Side-chain replacements in a nanobody against an antibiotic biosynthesis monooxygenase

The target was an antibiotic biosynthesis monooxygenase from Actinomycetes, or possibly one domain of it: MTVIYRVDKFVVPEQARDQFWTNVRWTHSVLRSQPGFLDDVLLEKQSGPGRFNIVTIVRWSSTDDLTAAGTAVEKAHHAAAFQPAEFFRSAGIEADLGNYIAAQP

The starting binder was a 118-residue nanobody: QVQLQESGGGLVQAGGSLRLSCAASGTIFIIDDAGWYRQAPGKEREFVATILEDDPTMYADSVKGRFTISRDNAKNTVYLQMNSLKPEDTAVYYCAVYIKRRDKRYYWGQGTQVTVSS

Modelled complex:
């Protein structure tokens, strides 16, 4: 089993912060219901010069489970008429998304 | 073992109301997040409503204004008040809850049938 780390990094303006977290917590509630979900971590920048102020991490037991969970989130968003790309654009939110595996240096 | 007991389903005429309940037992910890999902015959399970830890709520557009999710932490119970029911609301309704202090997984109910006749 190779654990997949889905790591999303955001630049979230202060005025969008509450709405952003509400949508993320909702999205993570869907992710937590999916097969292959291992855990999640929601982070705010405490200090440091990096530009991203919010990071979310979800661990998955497989790439297939990650992909199926993404579909489940898309369906939930569609059912609620929530368009995450439009929300990010209108709120000035930047996102950097990636899937990672543990490095073996 | 956490167990969820769903109740309140049944047969109702269009325009009527039902209140679904989902009670968690087998734990001393309160429910943190909860949701309702539904599945009609031949369709995929779909999102209906979610209530988050500090009581923000989310609804599918098809139920917004008609359904209300709520909870009673003293009873460790989640509710779905369903008003102005339509035949399109006919489905098996599933409760799902997250109890972060217990473990890091969702618990699912067995489902309760809601049938809305015209």
């Amino acid at each position: 089993m190779t654990v997949i780390y889905r790591v999303d990094k955001f630049v979230v303006p202060e005025q969008a912060r509450d709405q952003f977290w509400t949508n993320v917590r909702w999205t993570h509630s869907v992710l937590r219901s999916q097969p292959g979900f291992l855990d999640d971590v929601l982070l705010e920048k405490q200090s440091g010069p990096g530009r991203f102020n919010i990071v979310t991490i979800v661990r998955w037991s497989s790439t297939d489970d990650l992909t199926a969970a993404g579909t489940a989130v898309e369906k939930a968003h569609h059912a609620a008429a929530f368009q995450p790309a439009e929300f990010f654009r209108s709120a000035g939110i930047e996102a950097d998304l990636g899937n990672y595996i543990a490095a073996q240096p | 073992q956490v167990q969820l007991q769903e109740s309140g389903g049944g047969l109702v005429q269009a325009g009527g109301s039902l209140r679904l309940s989902c009670a968690a037992s087998g734990t001393i910890f309160i429910i943190d997040d909860a949701g309702w999902y539904r599945q009609a015959p031949g369709k995929e399970r779909e999102f209906v409503a979610t209530i988050l830890e500090d009581d923000p709520t989310m609804y599918a557009d098809s139920v917004k204004g008609r359904f209300t999710i709520s909870r009673d932490n003293a009873k460790n119970t989640v509710y779905l008040q369903m008003n102005s029911l339509k035949p399109e609301d006919t489905a098996v309704y599933y409760c799902a809850v997250y109890i972060k202090r217990r473990d890091k997984r969702y618990y699912w109910g067995q489902g309760t049938q809601v049938t809305v006749s015209s």

The site lay mainly on two helical stretches of the target, Thr22 to Ser33 and Lys75 to Ala80, with a nearby loop and strand carrying Phe37 and Asp39. The binder's CDR2 and framework Phe47 gathered around target Trp26, while CDR1 and CDR3 met target Arg32. Numbering runs sequentially along each chain and follows no antibody scheme.

All structures and outcomes here were predicted by computation, and none was measured. Each variant was built from the best design so far, called the parent, and compared with it. Replacements were always in the binder.

The first variant had phenylalanine in place of Leu52, a CDR2 residue that rested against target Arg25 and Trp26. This was expected to reduce affinity sharply. No reliable binding pose emerged, perhaps because the rigid ring could not fit where leucine had.

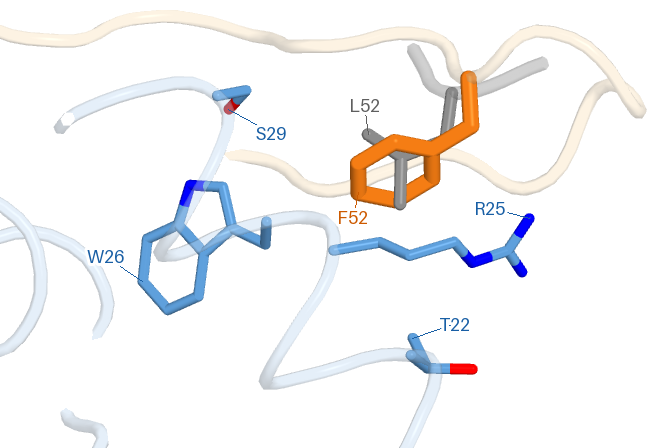
Phenylalanine (orange) in place of Leu52 (gray), with target Thr22, Arg25, Trp26 and Ser29 in blue. Here and below, any dashes link polar atoms that lie close in one sampled model; the discussion ignores those that don't recur across predictions.

Next came phenylalanine in place of Tyr59, a CDR2 residue that only grazed target Ala80. Predicted affinity was essentially unchanged, and the parent was kept. The faint contact persisted, suggesting that the tyrosine hydroxyl contributed little.

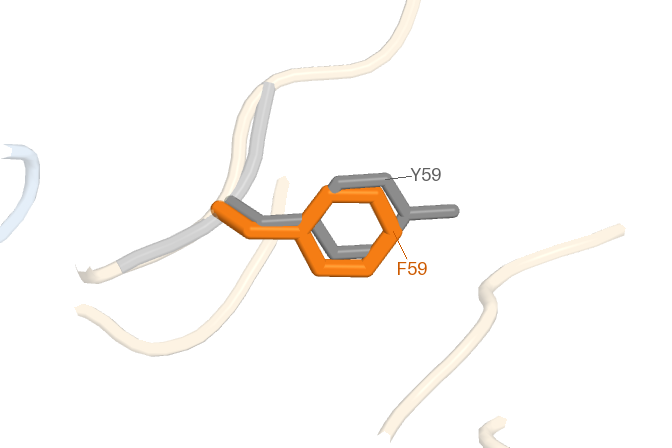
Phenylalanine in place of Tyr59, with no target residue close enough to draw.

Arginine in place of the same Tyr59 was expected to reduce affinity greatly, and the binder could not be placed with confidence. So marginal a contact does not explain this, though the aromatic ring may have supported the nanobody's own structure.

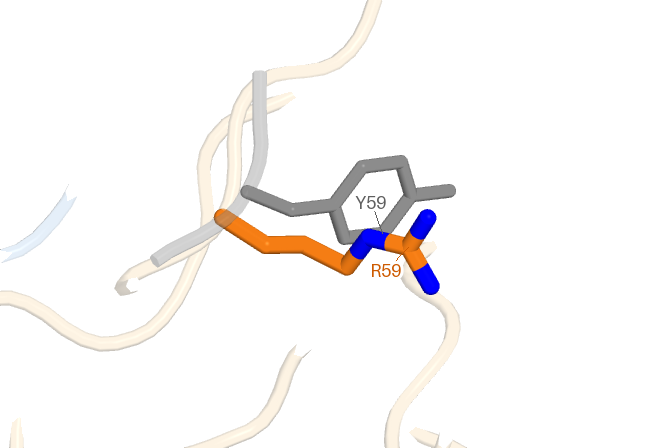
Arginine in place of Tyr59, with no target residue close enough to draw.

Asparagine was then put in place of Met58, which lay against target Trp26 from CDR2. A large reduction in affinity was predicted. The pose became uncertain, possibly because a short polar amide could not cover the indole ring as methionine had.

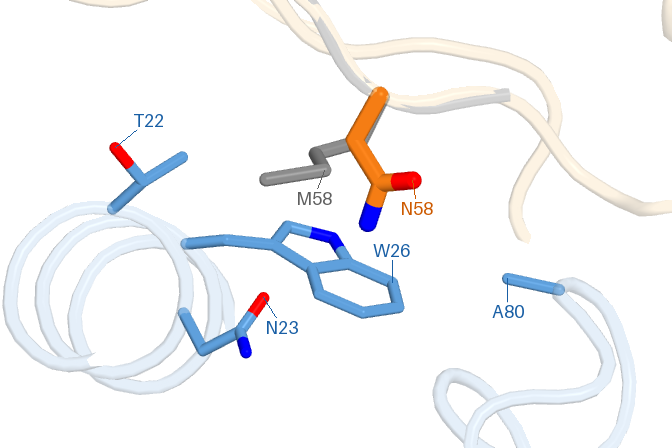
Asparagine in place of Met58, laid onto the parent's pose, with target Thr22, Asn23, Trp26 and Ala80.

In CDR3, tryptophan went in place of Tyr98, which leaned on target Arg32. Affinity was expected to stay about level, so the parent remained. Tryptophan made the same contact, and its larger ring apparently added nothing.

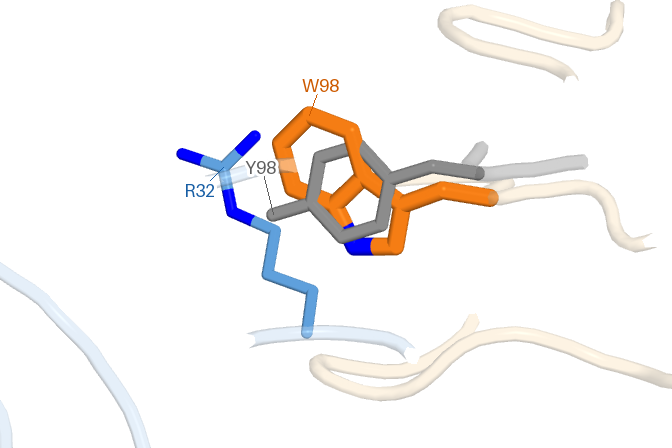
Tryptophan in place of Tyr98, beside target Arg32.

Two CDR2 replacements came together: glutamate in place of Asp54, which had no steady target contact, and phenylalanine in place of Pro56, which brushed target Thr22 and Arg25. The pair was expected to reduce affinity and gave no dependable pose. Losing proline may have loosened the loop, but neither replacement was tested alone.

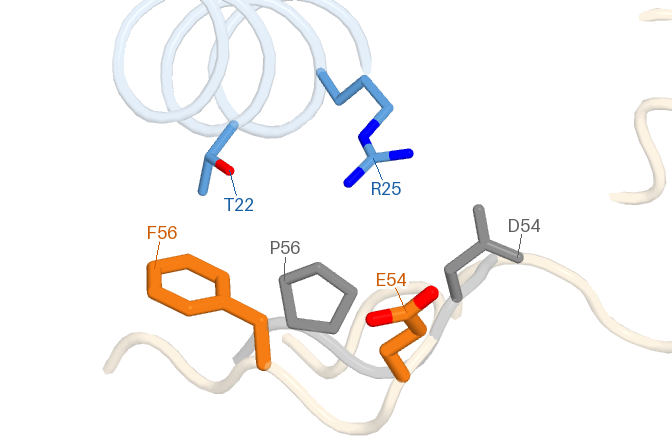
Phenylalanine in place of Pro56 and glutamate in place of Asp54, with target Thr22 and Arg25.

Another pair put asparagine in place of Thr50, which touched target Trp26 from CDR2, and glutamate in place of Tyr106, which covered target Ser29, Arg32 and Ser33 from CDR3. Predicted affinity fell. With no trustworthy pose, the cause could have been added polarity beside the tryptophan, the new negative charge, or both.

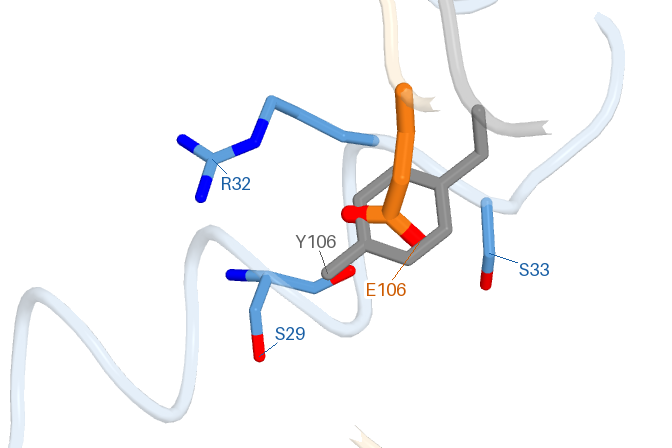
Glutamate in place of Tyr106, with target Ser29, Arg32 and Ser33.

Glutamine in place of Leu52 revisited the contact with target Arg25 and Trp26. It was expected to reduce affinity severely, and the binding arrangement was unresolved. A polar amide was probably a poor substitute for leucine's hydrophobic tip.

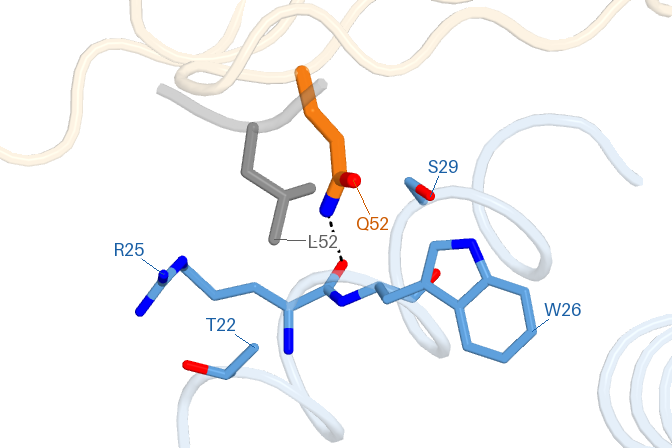
Glutamine in place of Leu52, with target Thr22, Arg25, Trp26 and Ser29.

Lysine in place of Leu52 was then combined with glutamate in place of Pro56, changing two neighbors of target Arg25. The prediction was much weaker binding, without a settled pose. Lysine may have been repelled by the arginine, although losing leucine or proline could also account for it.

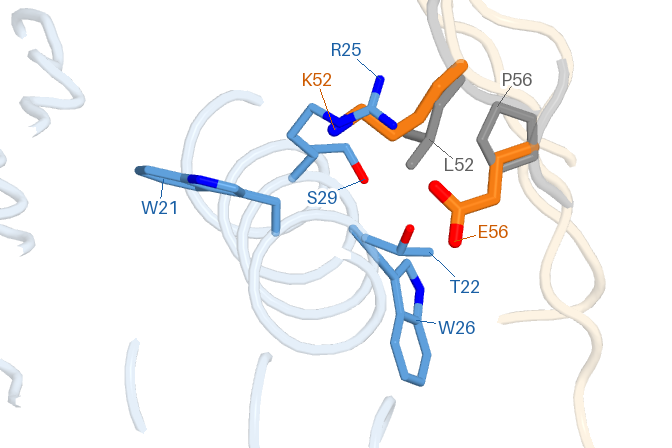
Lysine in place of Leu52 and glutamate in place of Pro56, laid onto the parent's pose near target Thr22, Arg25 and Trp26.

In CDR1, leucine went in place of Asp33, which formed a salt bridge with target Arg32. Expected affinity dropped steeply. No convincing complex was found, plausibly because leucine offered the arginine neither a countercharge nor hydrogen bonds.

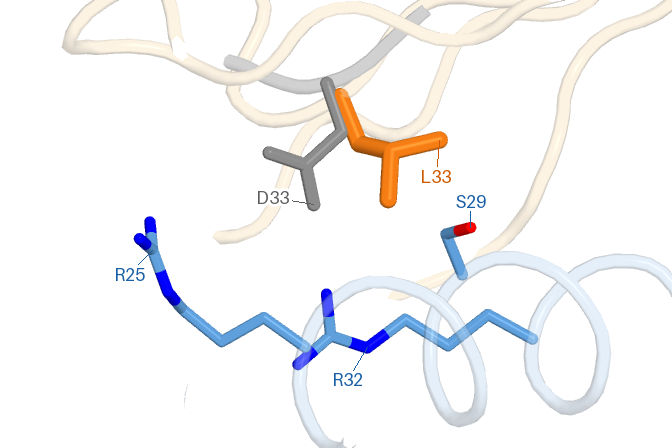
Leucine in place of Asp33, laid onto the parent's pose, with target Arg25, Ser29 and Arg32.

Leucine in place of Met58 put a branched side chain at the contact with target Trp26. This was expected to reduce affinity greatly and left the pose in doubt. Hydrophobicity alone seemed insufficient here, and methionine's reach and flexibility may have mattered.

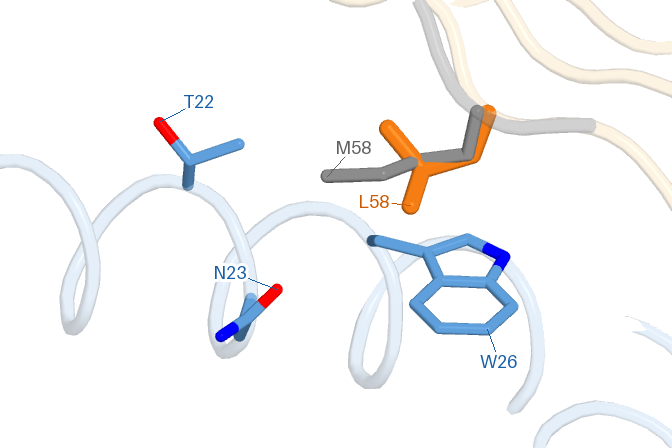
Leucine in place of Met58, with target Thr22, Asn23 and Trp26.

Arginine was tried in place of Tyr106, the ring lying across target Ser29, Arg32 and Ser33. Predicted affinity hardly moved, and the parent stayed. The new arginine hydrogen-bonded to the backbone of target Ser29 and still touched the other two residues, suggesting that a ring was dispensable.

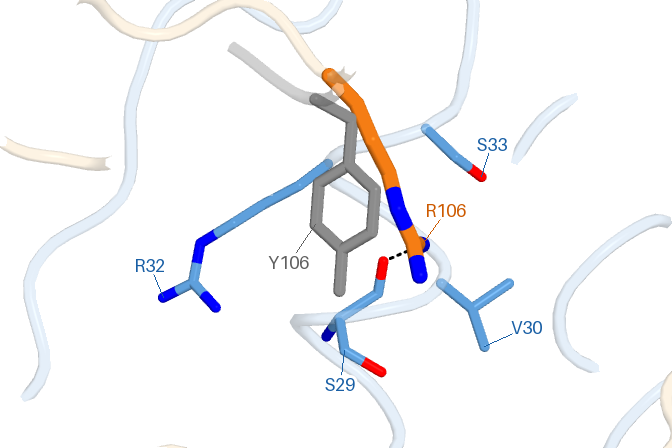
Arginine in place of Tyr106, with target Ser29, Val30, Arg32 and Ser33.

Glutamine in place of Tyr98 removed the other ring beside target Arg32. It was expected to enhance affinity, and this variant became the parent. Gln98 itself only skimmed the arginine, but binder Asp54 gained a salt bridge to target Arg25, and binder Lys104 gained one to target Asp39 along with a contact to Phe37. The smaller residue may have let the loops settle differently.

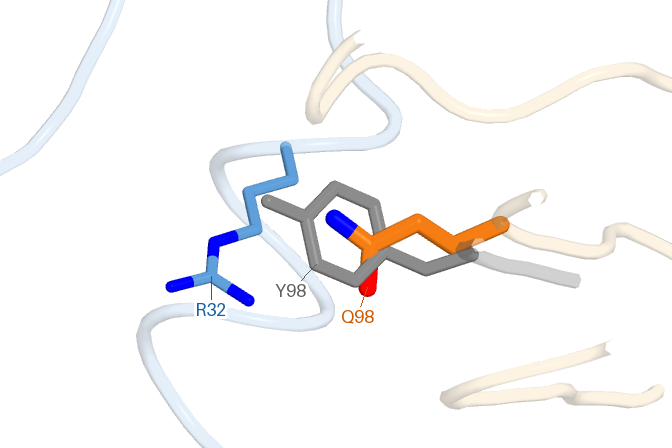
Glutamine in place of Tyr98, beside target Arg32.

On this parent, serine went in place of Tyr106, which contacted target Ser29, Arg32 and Ser33 and shared a backbone-to-backbone hydrogen bond with Arg32. A large enhancement of affinity was predicted, and Ser106 was carried forward with Gln98. Serine kept the backbone bond and the Ser33 contact while giving up the other packing. Less bulk perhaps let CDR3 sit more comfortably against the helix.

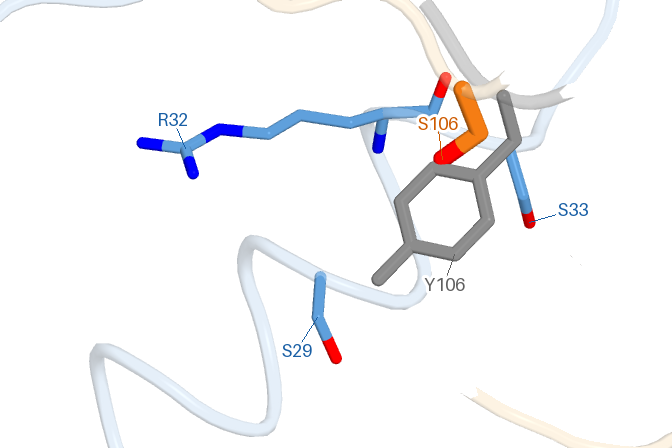
Serine in place of Tyr106, with target Ser29, Arg32 and Ser33.

Lysine was next put in place of Met58, which now touched target Thr22 as well as Trp26. The replacement was expected to reduce affinity sharply. No clear pose was obtained, so one can only suggest that this parent left the new charge without a suitable partner.

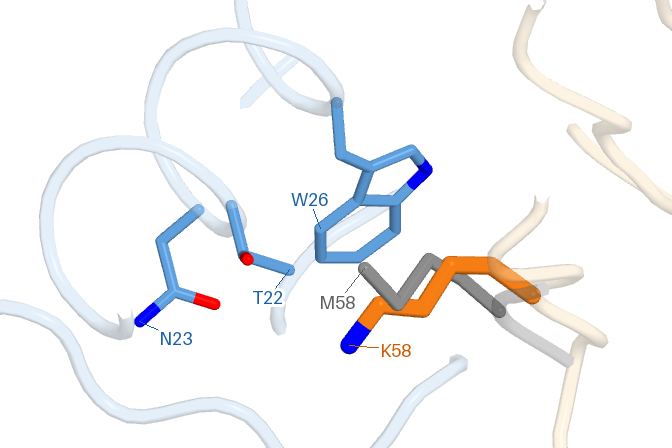
Lysine in place of Met58, with target Thr22, Asn23 and Trp26.

Lysine in place of Met58 was also paired with arginine in place of Lys104. That CDR3 lysine touched target Phe37, held Asp40 through a salt bridge and a hydrogen bond to its backbone, and sat near the like charge of Arg32. Predicted affinity was far below the parent's, and the pose was uncertain. Lys58 alone had done much the same, so the effect of arginine could not be read.

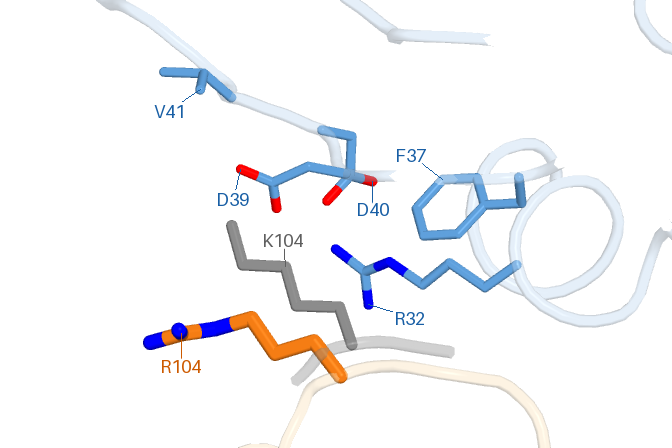
Arginine in place of Lys104, laid onto the parent's pose, with target Arg32, Phe37, Asp39 and Asp40.

Lysine in place of Met58 was then paired with tyrosine in place of Gln98, which in this parent both touched and hydrogen-bonded to target Arg32. Together they were expected to enhance affinity, and both joined Ser106 in the new parent. Lys58 lay along target Trp26 and hydrogen-bonded to Asn23, while Tyr98 rested on target Arg32 again.

Elsewhere, binder Glu53 gained a backbone hydrogen bond to target Arg25 as binder Asp54 lost its salt bridge there. Binder Lys104 left target Phe37 and Arg32 for Asp39, and binder Ser106 gained packing against target Arg32. Since Lys58 had fared so differently alongside Gln98, tyrosine may have seated the binder so that lysine's hydrocarbon stem met the tryptophan and its amino group found a partner. Tyrosine was never restored alone, so lysine's own contribution remained unknown.

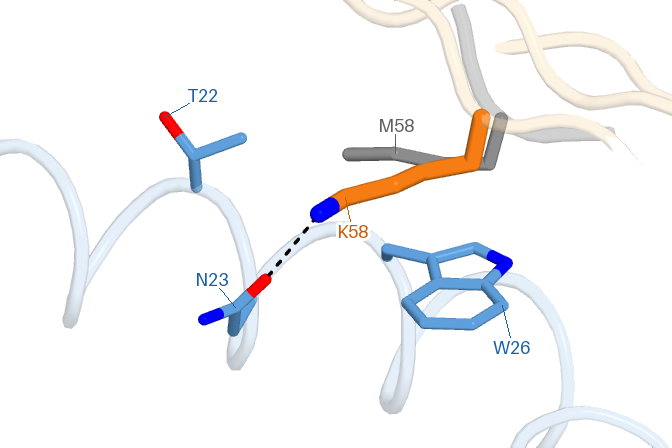
Lysine in place of Met58, shown with target Thr22, Asn23 and Trp26.

Aspartate went in place of Ser106, which touched target Arg32 and Ser33 and retained the backbone bond to Arg32. This was expected to reduce affinity greatly. Aspartate formed a salt bridge with the arginine, but serine's contacts disappeared, as did a hydrogen bond from binder Trp108 to the backbone of target Ser33. The new charge pair probably came at the expense of a close backbone fit.

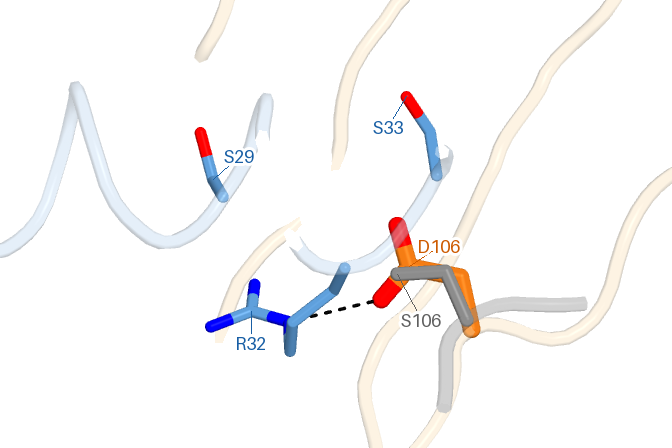
Aspartate in place of Ser106, with target Ser29, Arg32 and Ser33.

The best design overall thus carried lysine in place of Met58 and serine in place of Tyr106, with the original Tyr98 restored. Its interface was modelled with confidence, and its expected affinity was far above that of the starting nanobody.

Its sequence was: QVQLQESGGGLVQAGGSLRLSCAASGTIFIIDDAGWYRQAPGKEREFVATILEDDPTKYADSVKGRFTISRDNAKNTVYLQMNSLKPEDTAVYYCAVYIKRRDKRSYWGQGTQVTVSS

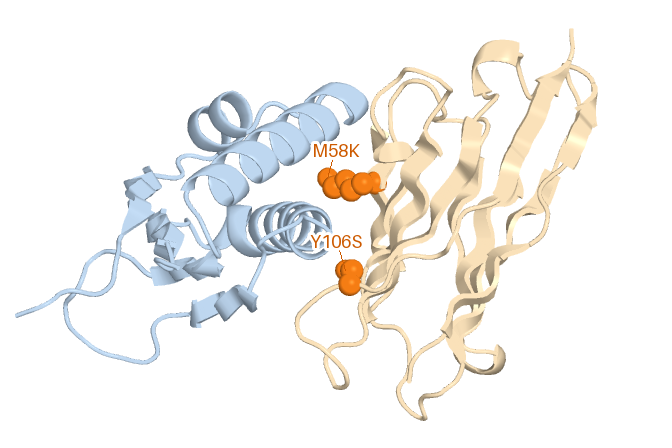
The whole final complex, with the target pale blue, the binder pale orange, and the changed side chains Lys58 and Ser106 as orange spheres.

The predictions favored a binder that enclosed target Trp26 with Phe47, Thr50, Leu52 and a long, unbranched residue at position 58. Leucine was preferred at 52 over aromatic or polar alternatives. Position 58 accepted methionine, or lysine in the company of Tyr98 and Ser106, but neither leucine nor asparagine.

Around target Arg32, they favored the binder's Asp33 salt bridge and a small, neutral serine at 106 that preserved backbone hydrogen bonding. Position 98 accepted a ring or glutamine, with the preference depending on the rest of the binder. Framework contacts from Glu44 to target Lys75, Ala60 and Asp61 to target Ala79, and Trp108 to target Ser33 also featured in the interface, though none was varied.

The predictions argued against losing the aromatic ring at binder position 59 or putting an acid at 106 and, less certainly, against replacing Pro56. On this surface, an added salt bridge appeared to be a poor trade when it displaced close packing and backbone hydrogen bonds.